# Mutating a minibinder against citrate lyase acyl carrier protein

The target is bacterial citrate lyase acyl carrier protein.

Target sequence: MELKKAAMAGTVESSDAQITVEPGTNGIELNIESSVIQQYGRQIKAVVLETLKKLDVKNAKVSVVDKGALDCTLKARVEGAVFRSINDDPDTPNPWEVL

Starting binder sequence: HLTSRQRLERLRKHIEKGLKKIAELMEEAEKSDGEEAKKLMHKAGTILAFIKDEIQYFLEREAAQ

Co-folded model of the target and the binder:
């Protein structure tokens, strides 16, 4: 997939993560801020990158502000942001179910 | 362009499908061994997180009008 615009999903509330994606030209450029970066930073990075790979996103600038999100929440936020970046019709809900 | 009512109706139908899928995954998890049950629970959790974000996104768009 080619991202079309900047988009965001999630919040900075406890147990959530706010993920912003933008179109890119030089692979995946990932920035992660997390209150648990030392303990879980590699796991957070892996979940985000694996989700982007599954969605076939090859170029993106991705920013993550994590407040202790579960892996399933991280995955959902990446998917939500990507779909919003690609969606041409803002009146249609994002397709869930990985689609 | 859809009206706010039409967007809400689309959202409701979308959420209903997601909730149905969550219930199916949980039923399947009850019949599965520990590792497969964990996978099914994670998938259900992902759908639930996605639904929450869709509601938040709808509210943000309505507030911006």
């Amino acid at each position: 997939m080619e991202l079309k615009k900047a988009a965001m999903a999630g919040t900075v509330e406890s147990s959530d993560a706010q993920i912003t994606v933008e179109p890119g030209t030089n692979g995946i450029e990932l920035n992660i801020e997390s209150s648990v970066i030392q303990q879980y930073g590699r796991q957070i990075k892996a979940v985000v990158l694996e989700t982007l790979k599954k969605l076939d996103v090859k170029n993106a600038k991705v920013s993550v502000v994590d407040k202790g999100a579960l892996d399933c929440t991280l995955k959902a936020r990446v998917e939500g942001a990507v779909f919003r970046s690609i969606n041409d019709d803002p009146d249609t809900p994002n397709p869930w179910e990985v689609l | 362009h859809l009206t706010s009512r039409q967007r809400l109706e689309r959202l409701r139908k979308h959420i209903e499908k997601g909730l149905k899928k969550i219930a199916e995954l949980m039923e399947e998890a009850e019949k599965s061994d520990g590792e497969e049950a964990k996978k099914l629970m994670h998938k259900a959790g992902t759908i639930l997180a996605f639904i929450k974000d869709e509601i938040q996104y709808f509210l943000e768009r309505e507030a911006a009008q």

All structures and effects on binding described here are computed predictions, not laboratory measurements.

## The middle of binder helix 2

Trial 1 mutates the binder's His14 to Ser in helix 1, and Phe50 to Arg and Tyr57 to Arg in helix 2. Their original contacts are unknown, because the starting design cannot be placed reliably on the target. The combination is predicted to be neutral and is set aside. Ser14 finds no steady partner, while Arg50 forms a salt bridge with target Glu79 and lies against Trp96 and Leu99. Repulsion may offset these contacts, since Arg50 sits near target Lys75 and Arg57 against target Arg84.

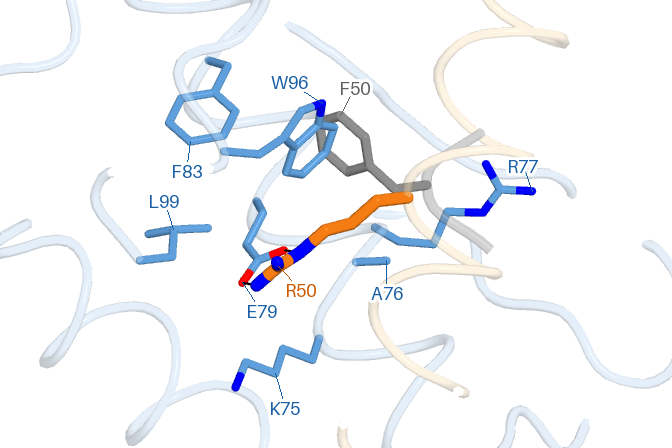
Phe50 to Arg, with the old side chain gray, the new one orange, and target residues including Lys75, Glu79 and Trp96 blue. Dashes in these pictures mark polar contacts in a single prediction; the description keeps to bonds found in a majority of the models.

Trial 2 applies Phe50 to Arg alone to the starting design. It ranks higher and becomes the best design so far. Arg50 pairs with target Glu79 and rests against Ala76, Phe83, Trp96 and Leu99. Arginine plausibly suits this patch because its flexible stem can follow a nonpolar surface while its tip reaches the acid. The other two mutations in trial 1, taken together, apparently mask this benefit.

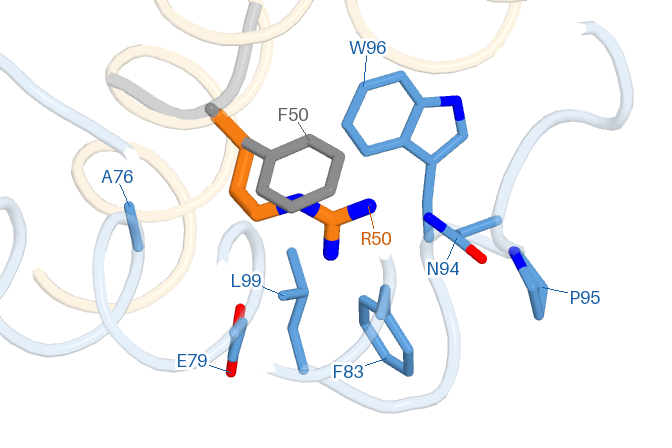
Phe50 to Arg among target Ala76, Glu79, Phe83, Trp96 and Leu99.

Trial 3 changes Asp53 to Ser. The binder's aspartate holds target Arg84 through a salt bridge and a hydrogen bond involving the backbone. The mutation is predicted to be strongly deleterious, and the binder loses its well-defined placement. Serine is shorter and uncharged, so it probably cannot replace the carboxylate beside that arginine.

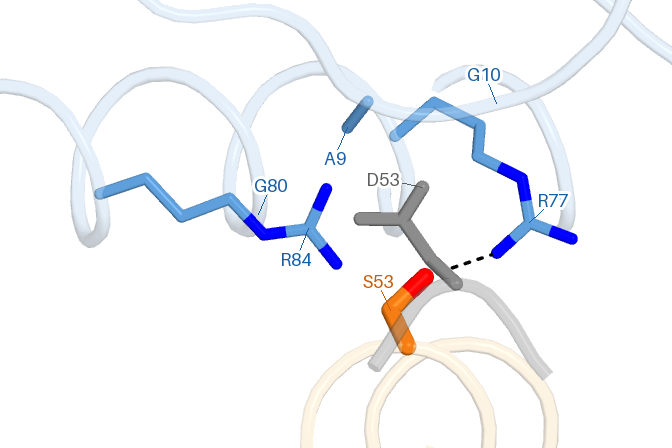
Asp53 to Ser near target Ala9, Gly10, Arg77 and Arg84.

Trial 4 combines Arg50 to Tyr, Glu54 to Leu and Tyr57 to Leu. Arg50 occupies the patch around target Glu79, Glu54 grazes target Arg84, Asn94 and Trp96, and Tyr57 leans on target Arg84 and Pro90. The variant ranks lower and yields no reliable complex. Losing two charges or the ring at position 57 could matter, but the effects cannot be separated.

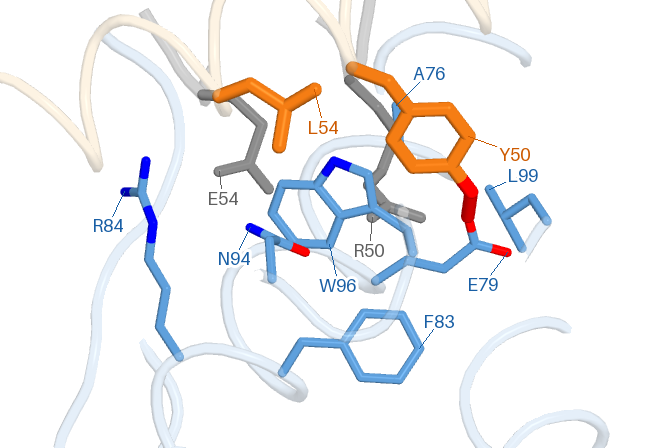
Arg50 to Tyr and Glu54 to Leu, with target Glu79, Arg84, Asn94 and Trp96.

Trial 5 makes Arg50 to Val, Lys52 to Met and Arg61 to Tyr. Beforehand, Arg50 pairs with target Glu79, Lys52 lies near the like charge of target Arg77, and Arg61 touches target Pro90 and pairs with Asp91. The set is predicted to be neutral and is not kept. Val50 reaches only target Ala76 and Trp96, Met52 has no steady contact, and Tyr61 stays on target Pro90. The binder's His14, Ile47 and Ile51 lose contacts, but its Arg7 takes over the salt bridge to target Asp91. That pairing and the relief of repulsion may balance the losses.

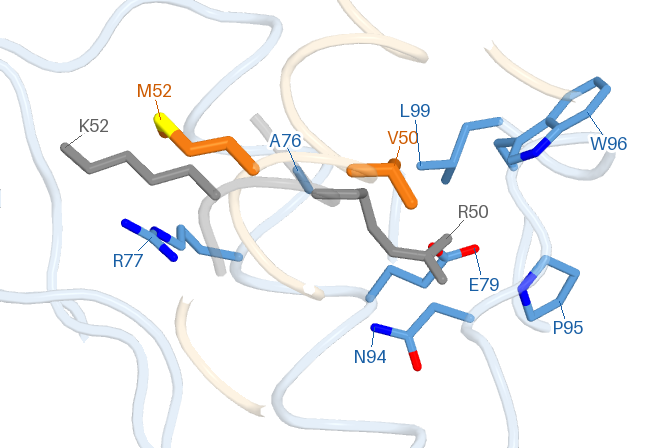
Arg50 to Val and Lys52 to Met, with target Ala76, Arg77, Glu79 and Trp96.

## The surface from target Cys72 to Trp96

Trial 6 introduces Ile15 to Val and His42 to Asn. The binder's Ile15 just brushes target Trp96, and His42 rests on target Lys75. The pair is predicted to improve binding, and both mutations are carried forward. Val15 still brushes Trp96, and Asn42 only skims target Cys72. Elsewhere, binder Thr46 and Arg50 gain hydrogen bonds to the target backbone at Cys72 and Pro95, respectively. Binder Lys21 settles against target Glu97, while binder Ile47 leaves target Leu99. The smaller side chains may let the helices seat differently, though neither can be credited alone.

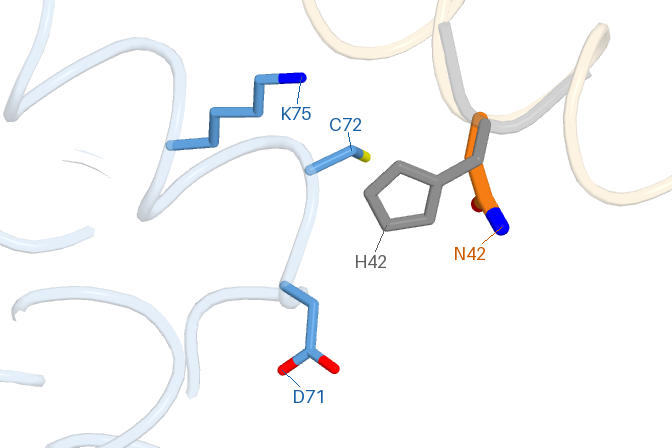
His42 to Asn beside target Asp71, Cys72 and Lys75.

Trial 7 changes Arg50 to Phe, restoring the starting residue where arginine links to target Glu79 and Pro95. This ranks lower than the best design so far. The ring touches target Ala76, Glu79, Asn94, Pro95 and Trp96, but makes neither polar link and misses Phe83. Neighbouring contacts also rearrange: binder Lys21 trades target Glu97 for Trp96, which binder Ile51 no longer touches. A rigid ring seems to fit less comfortably than a flexible chain.

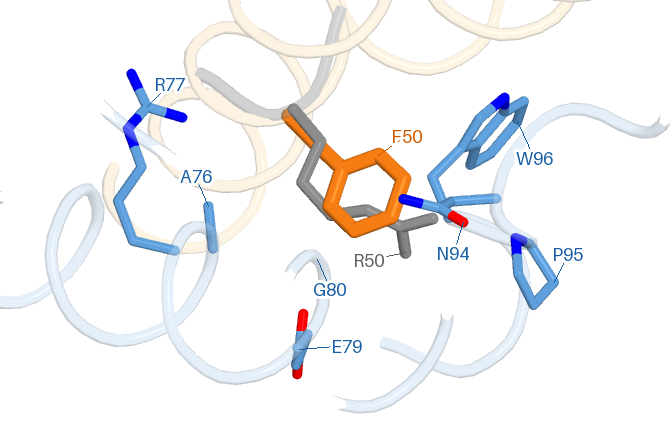
Arg50 to Phe among target Ala76, Glu79, Pro95 and Trp96.

## Around target Gly10, Arg77 and Arg84

Trial 8 tests Ala49 to Glu, Asp53 to Ala and Arg61 to Leu. Ala49 has a backbone hydrogen bond with target Arg77, and Arg61 pairs with target Asp91. Asp53 now touches target Ala9 and bonds to the Gly10 backbone, besides holding Arg84. The trio is predicted to impair binding severely, and no dependable placement emerges. Removing the aspartate is a likely cause given trial 3, although the other mutations may contribute.

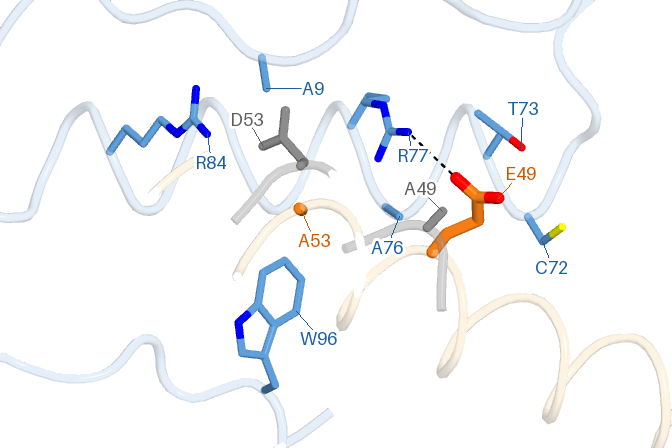
Asp53 to Ala and Ala49 to Glu, with target Ala9, Thr73, Arg77 and Arg84.

Trial 9 brings together Ala49 to Trp, Arg50 to Val and Asp53 to Tyr, at residues that engage target Arg77, Glu79 and Arg84, respectively. The design ranks far lower, and its position on the target is uncertain. Valine is tolerated in the setting of trial 5, so suspicion falls on the lost carboxylate and on crowding by two large rings.

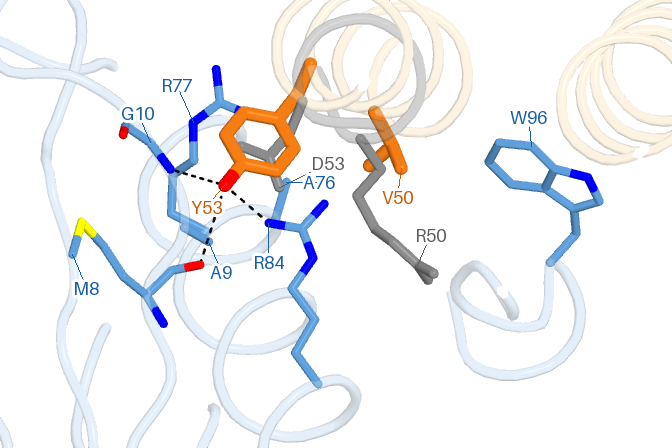
Arg50 to Val and Asp53 to Tyr, with target Gly10, Arg77, Arg84 and Trp96.

Trial 10 pairs Asn42 to Trp with Asp53 to Tyr. Asn42 hardly reaches target Cys72, whereas Asp53 connects target Gly10 and Arg84. The predicted effect is strongly deleterious, again without a trustworthy complex. Tyrosine can form hydrogen bonds, but its bulk and lack of charge probably make it a poor substitute for aspartate. The tryptophan's share is unknown.

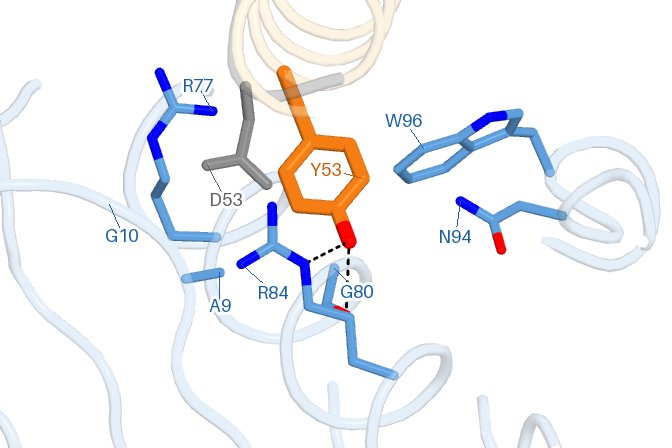
Asp53 to Tyr near target Ala9, Gly10, Arg77 and Arg84.

Trial 11 makes His14 to Ser, Arg50 to Met and Gln56 to Arg. His14 touches target Pro93 and hydrogen-bonds with Asn94 and Trp96, Arg50 links to target Glu79 and Pro95, and Gln56 grazes target Thr11. The variant ranks far higher and becomes the best design so far.

Ser14 keeps the contact with target Pro93 and the backbone hydrogen bond with Trp96. Met50 nestles among target Ala76, Glu79, Phe83, Asn94, Trp96 and Leu99, and Arg56 lies on target Thr11 despite the nearby positive charge of Arg84. Binder Arg10 also gains a salt bridge to target Asp89. Methionine may offer arginine's flexibility without the cost of partly burying a charge, but no trial isolates it.

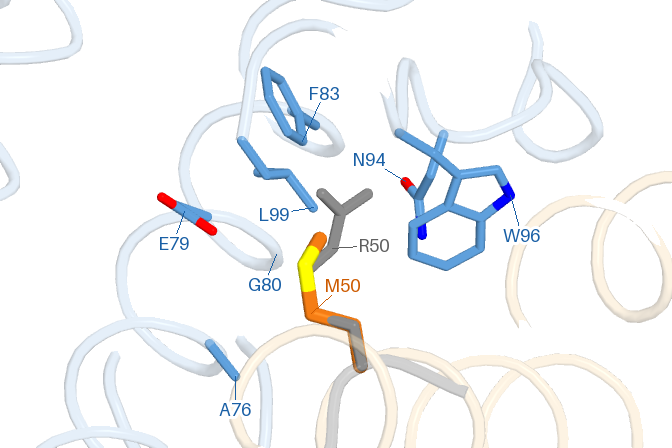
Arg50 to Met among target Ala76, Glu79, Phe83, Trp96 and Leu99.

Trial 12 changes Asp53 to Glu, lengthening the acid that contacts target Ala9, Gly10, Arg77 and Arg84. This is predicted to impair binding greatly. Glu53 keeps the hydrogen bond to target Gly10 and the salt bridge to Arg84, but leaves Arg77. Binder Glu54 meanwhile loses its own salt bridge to target Arg84. The extra methylene may disturb how the two acids share that arginine, though such modest contact changes do not fully explain so large a drop.

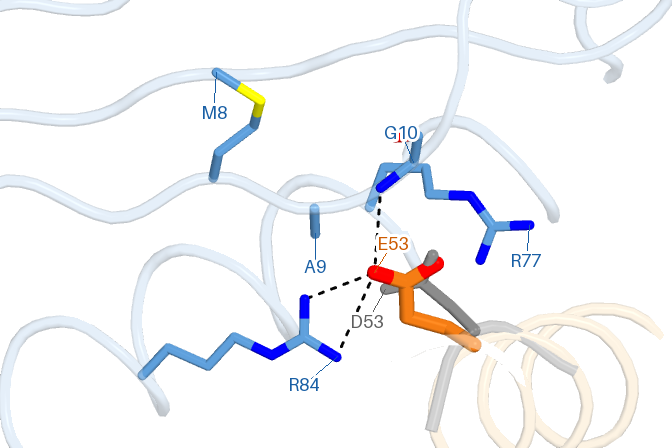
Asp53 to Glu beside target Ala9, Gly10, Arg77 and Arg84.

Trial 13 combines Lys17 to Glu, Gly18 to Glu and Asp53 to Ala. The two helix 1 residues lightly touch target Trp96, while Asp53 bridges target Gly10 and Arg84. The result ranks far lower and cannot be docked with confidence. This fits the other replacements of Asp53, although the new acids could also be unfavorable near the target's tryptophan.

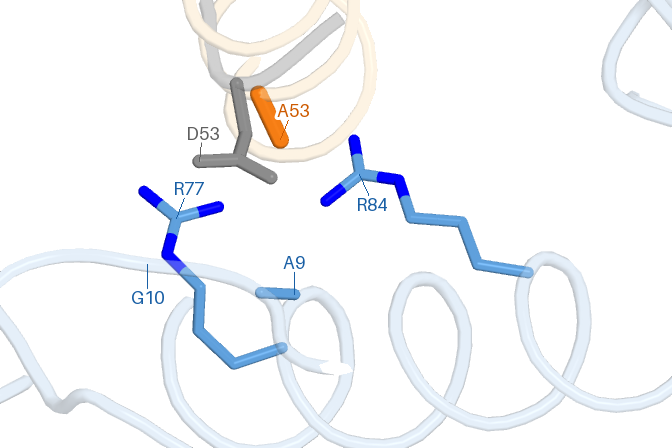
Asp53 to Ala, with the variant laid onto the earlier design's pose, near target Ala9, Gly10, Arg77 and Arg84.

## The target loop around Pro90 and Pro93

Trial 14 introduces Ser14 to Phe and Glu54 to Tyr. Ser14 contacts target Pro93 and Trp96, and Glu54 pairs with target Arg84 and hydrogen-bonds to Asn94. Together the mutations are predicted to be strongly deleterious. Both rings lie on target Pro93, the old residues' polar links vanish, and binder Met50 loses touch with target Phe83 and Asn94. Added bulk may hold the binder away from this loop.

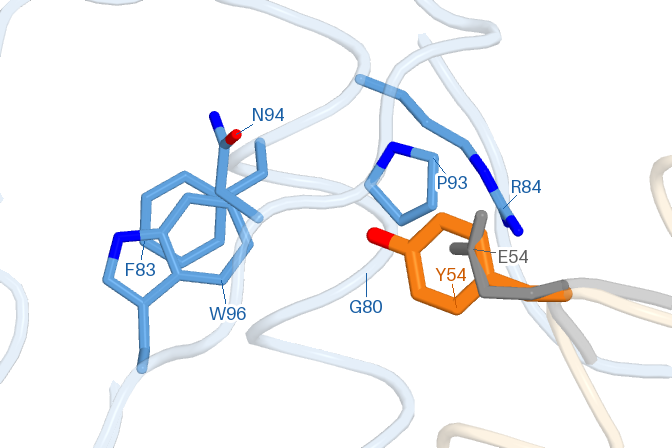
Glu54 to Tyr near target Arg84, Pro93, Asn94 and Trp96.

Trial 15 makes Met50 to Phe and Tyr57 to Gln. Met50 fills the patch between target Ala76 and Trp96, and Tyr57 spans target Arg84 and Pro90. The variant ranks lower. Phe50 makes broad contact but leaves target Ala76, and Gln57 retains only target Arg84. As in trial 7, binder Ile51 loses target Trp96, suggesting that a ring at position 50 disturbs its neighbour. The missing contact with target Pro90 may add to the cost.

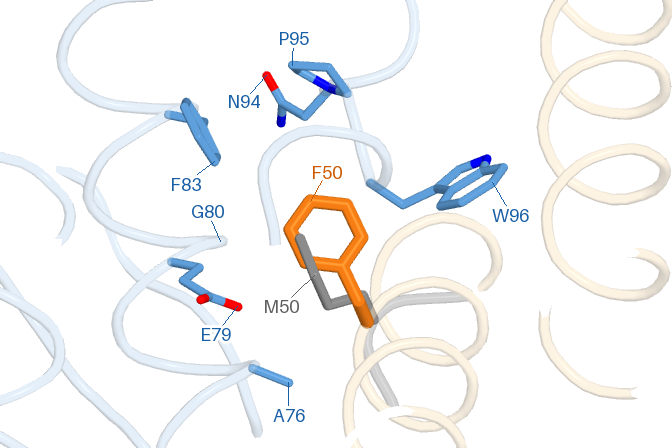
Met50 to Phe among target Ala76, Glu79, Phe83 and Trp96.

Trial 16 tests Thr46 to Ser, Tyr57 to Phe and Arg61 to Asn. Thr46 sits against target Cys72, Lys75 and Ala76. Tyr57 and Arg61 both touch target Pro90, and Arg61 pairs with target Asp91. Predicted binding is severely impaired. Ser46 keeps the hydrogen bond to target Cys72 but loses Lys75 and Ala76, Phe57 touches only target Arg84, and Asn61 scarcely reaches target Pro90 and forms no salt bridge. Losing a methyl, a hydroxyl and a charge may add up along the helix.

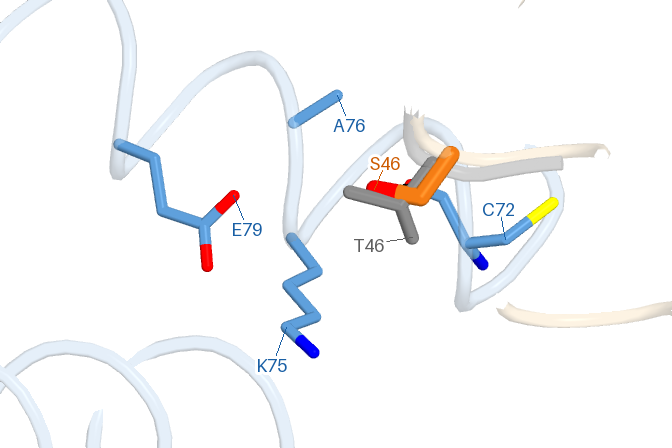
Thr46 to Ser beside target Cys72, Lys75, Ala76 and Glu79.

## The whole interface

The best design overall comes from trial 11 and ranks far above the start. It carries His14 to Ser, Ile15 to Val, His42 to Asn, Phe50 to Met and Gln56 to Arg.

Final binder sequence: HLTSRQRLERLRKSVEKGLKKIAELMEEAEKSDGEEAKKLMNKAGTILAMIKDEIRYFLEREAAQ

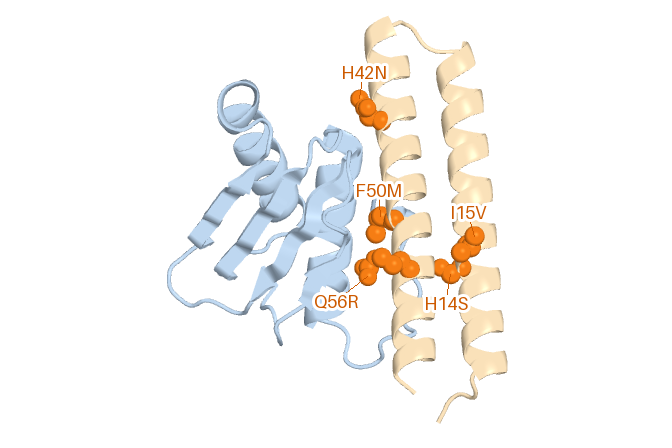
The final complex, with the target pale blue, the binder pale orange, and side chains that differ from the start as orange spheres.

The predictions favor an interface built on binder helix 2, with aspartate at position 53 to reach both target Arg84 and the Gly10 backbone. Every variant that replaces it ranks far lower, even with glutamate as the sole change, so length appears to matter as well as charge. At position 50 they favor a flexible side chain that can follow target Ala76, Phe83, Trp96 and Leu99. The best design uses methionine, and arginine outranks phenylalanine in direct comparisons.

The evidence for the surrounding positions comes from combined mutations and is less certain. It favors binder Thr46 against target Cys72, an acid at 54 for target Arg84 and Asn94, and tyrosine at 57 across target Arg84 and Pro90. In the modelled complex, binder Ile47, Ile51 and a small Ser14 surround target Trp96. Basic residues at binder positions 10, 21 and 61 meet target Asp89, Glu97 and Asp91, although trial 5 suggests that Arg61 can be compensated for.

The predictions argue against replacing the binder's Asp53, putting an aromatic ring at position 50, adding rings at 14 and 54 together, or trimming positions 46, 57 and 61 at once.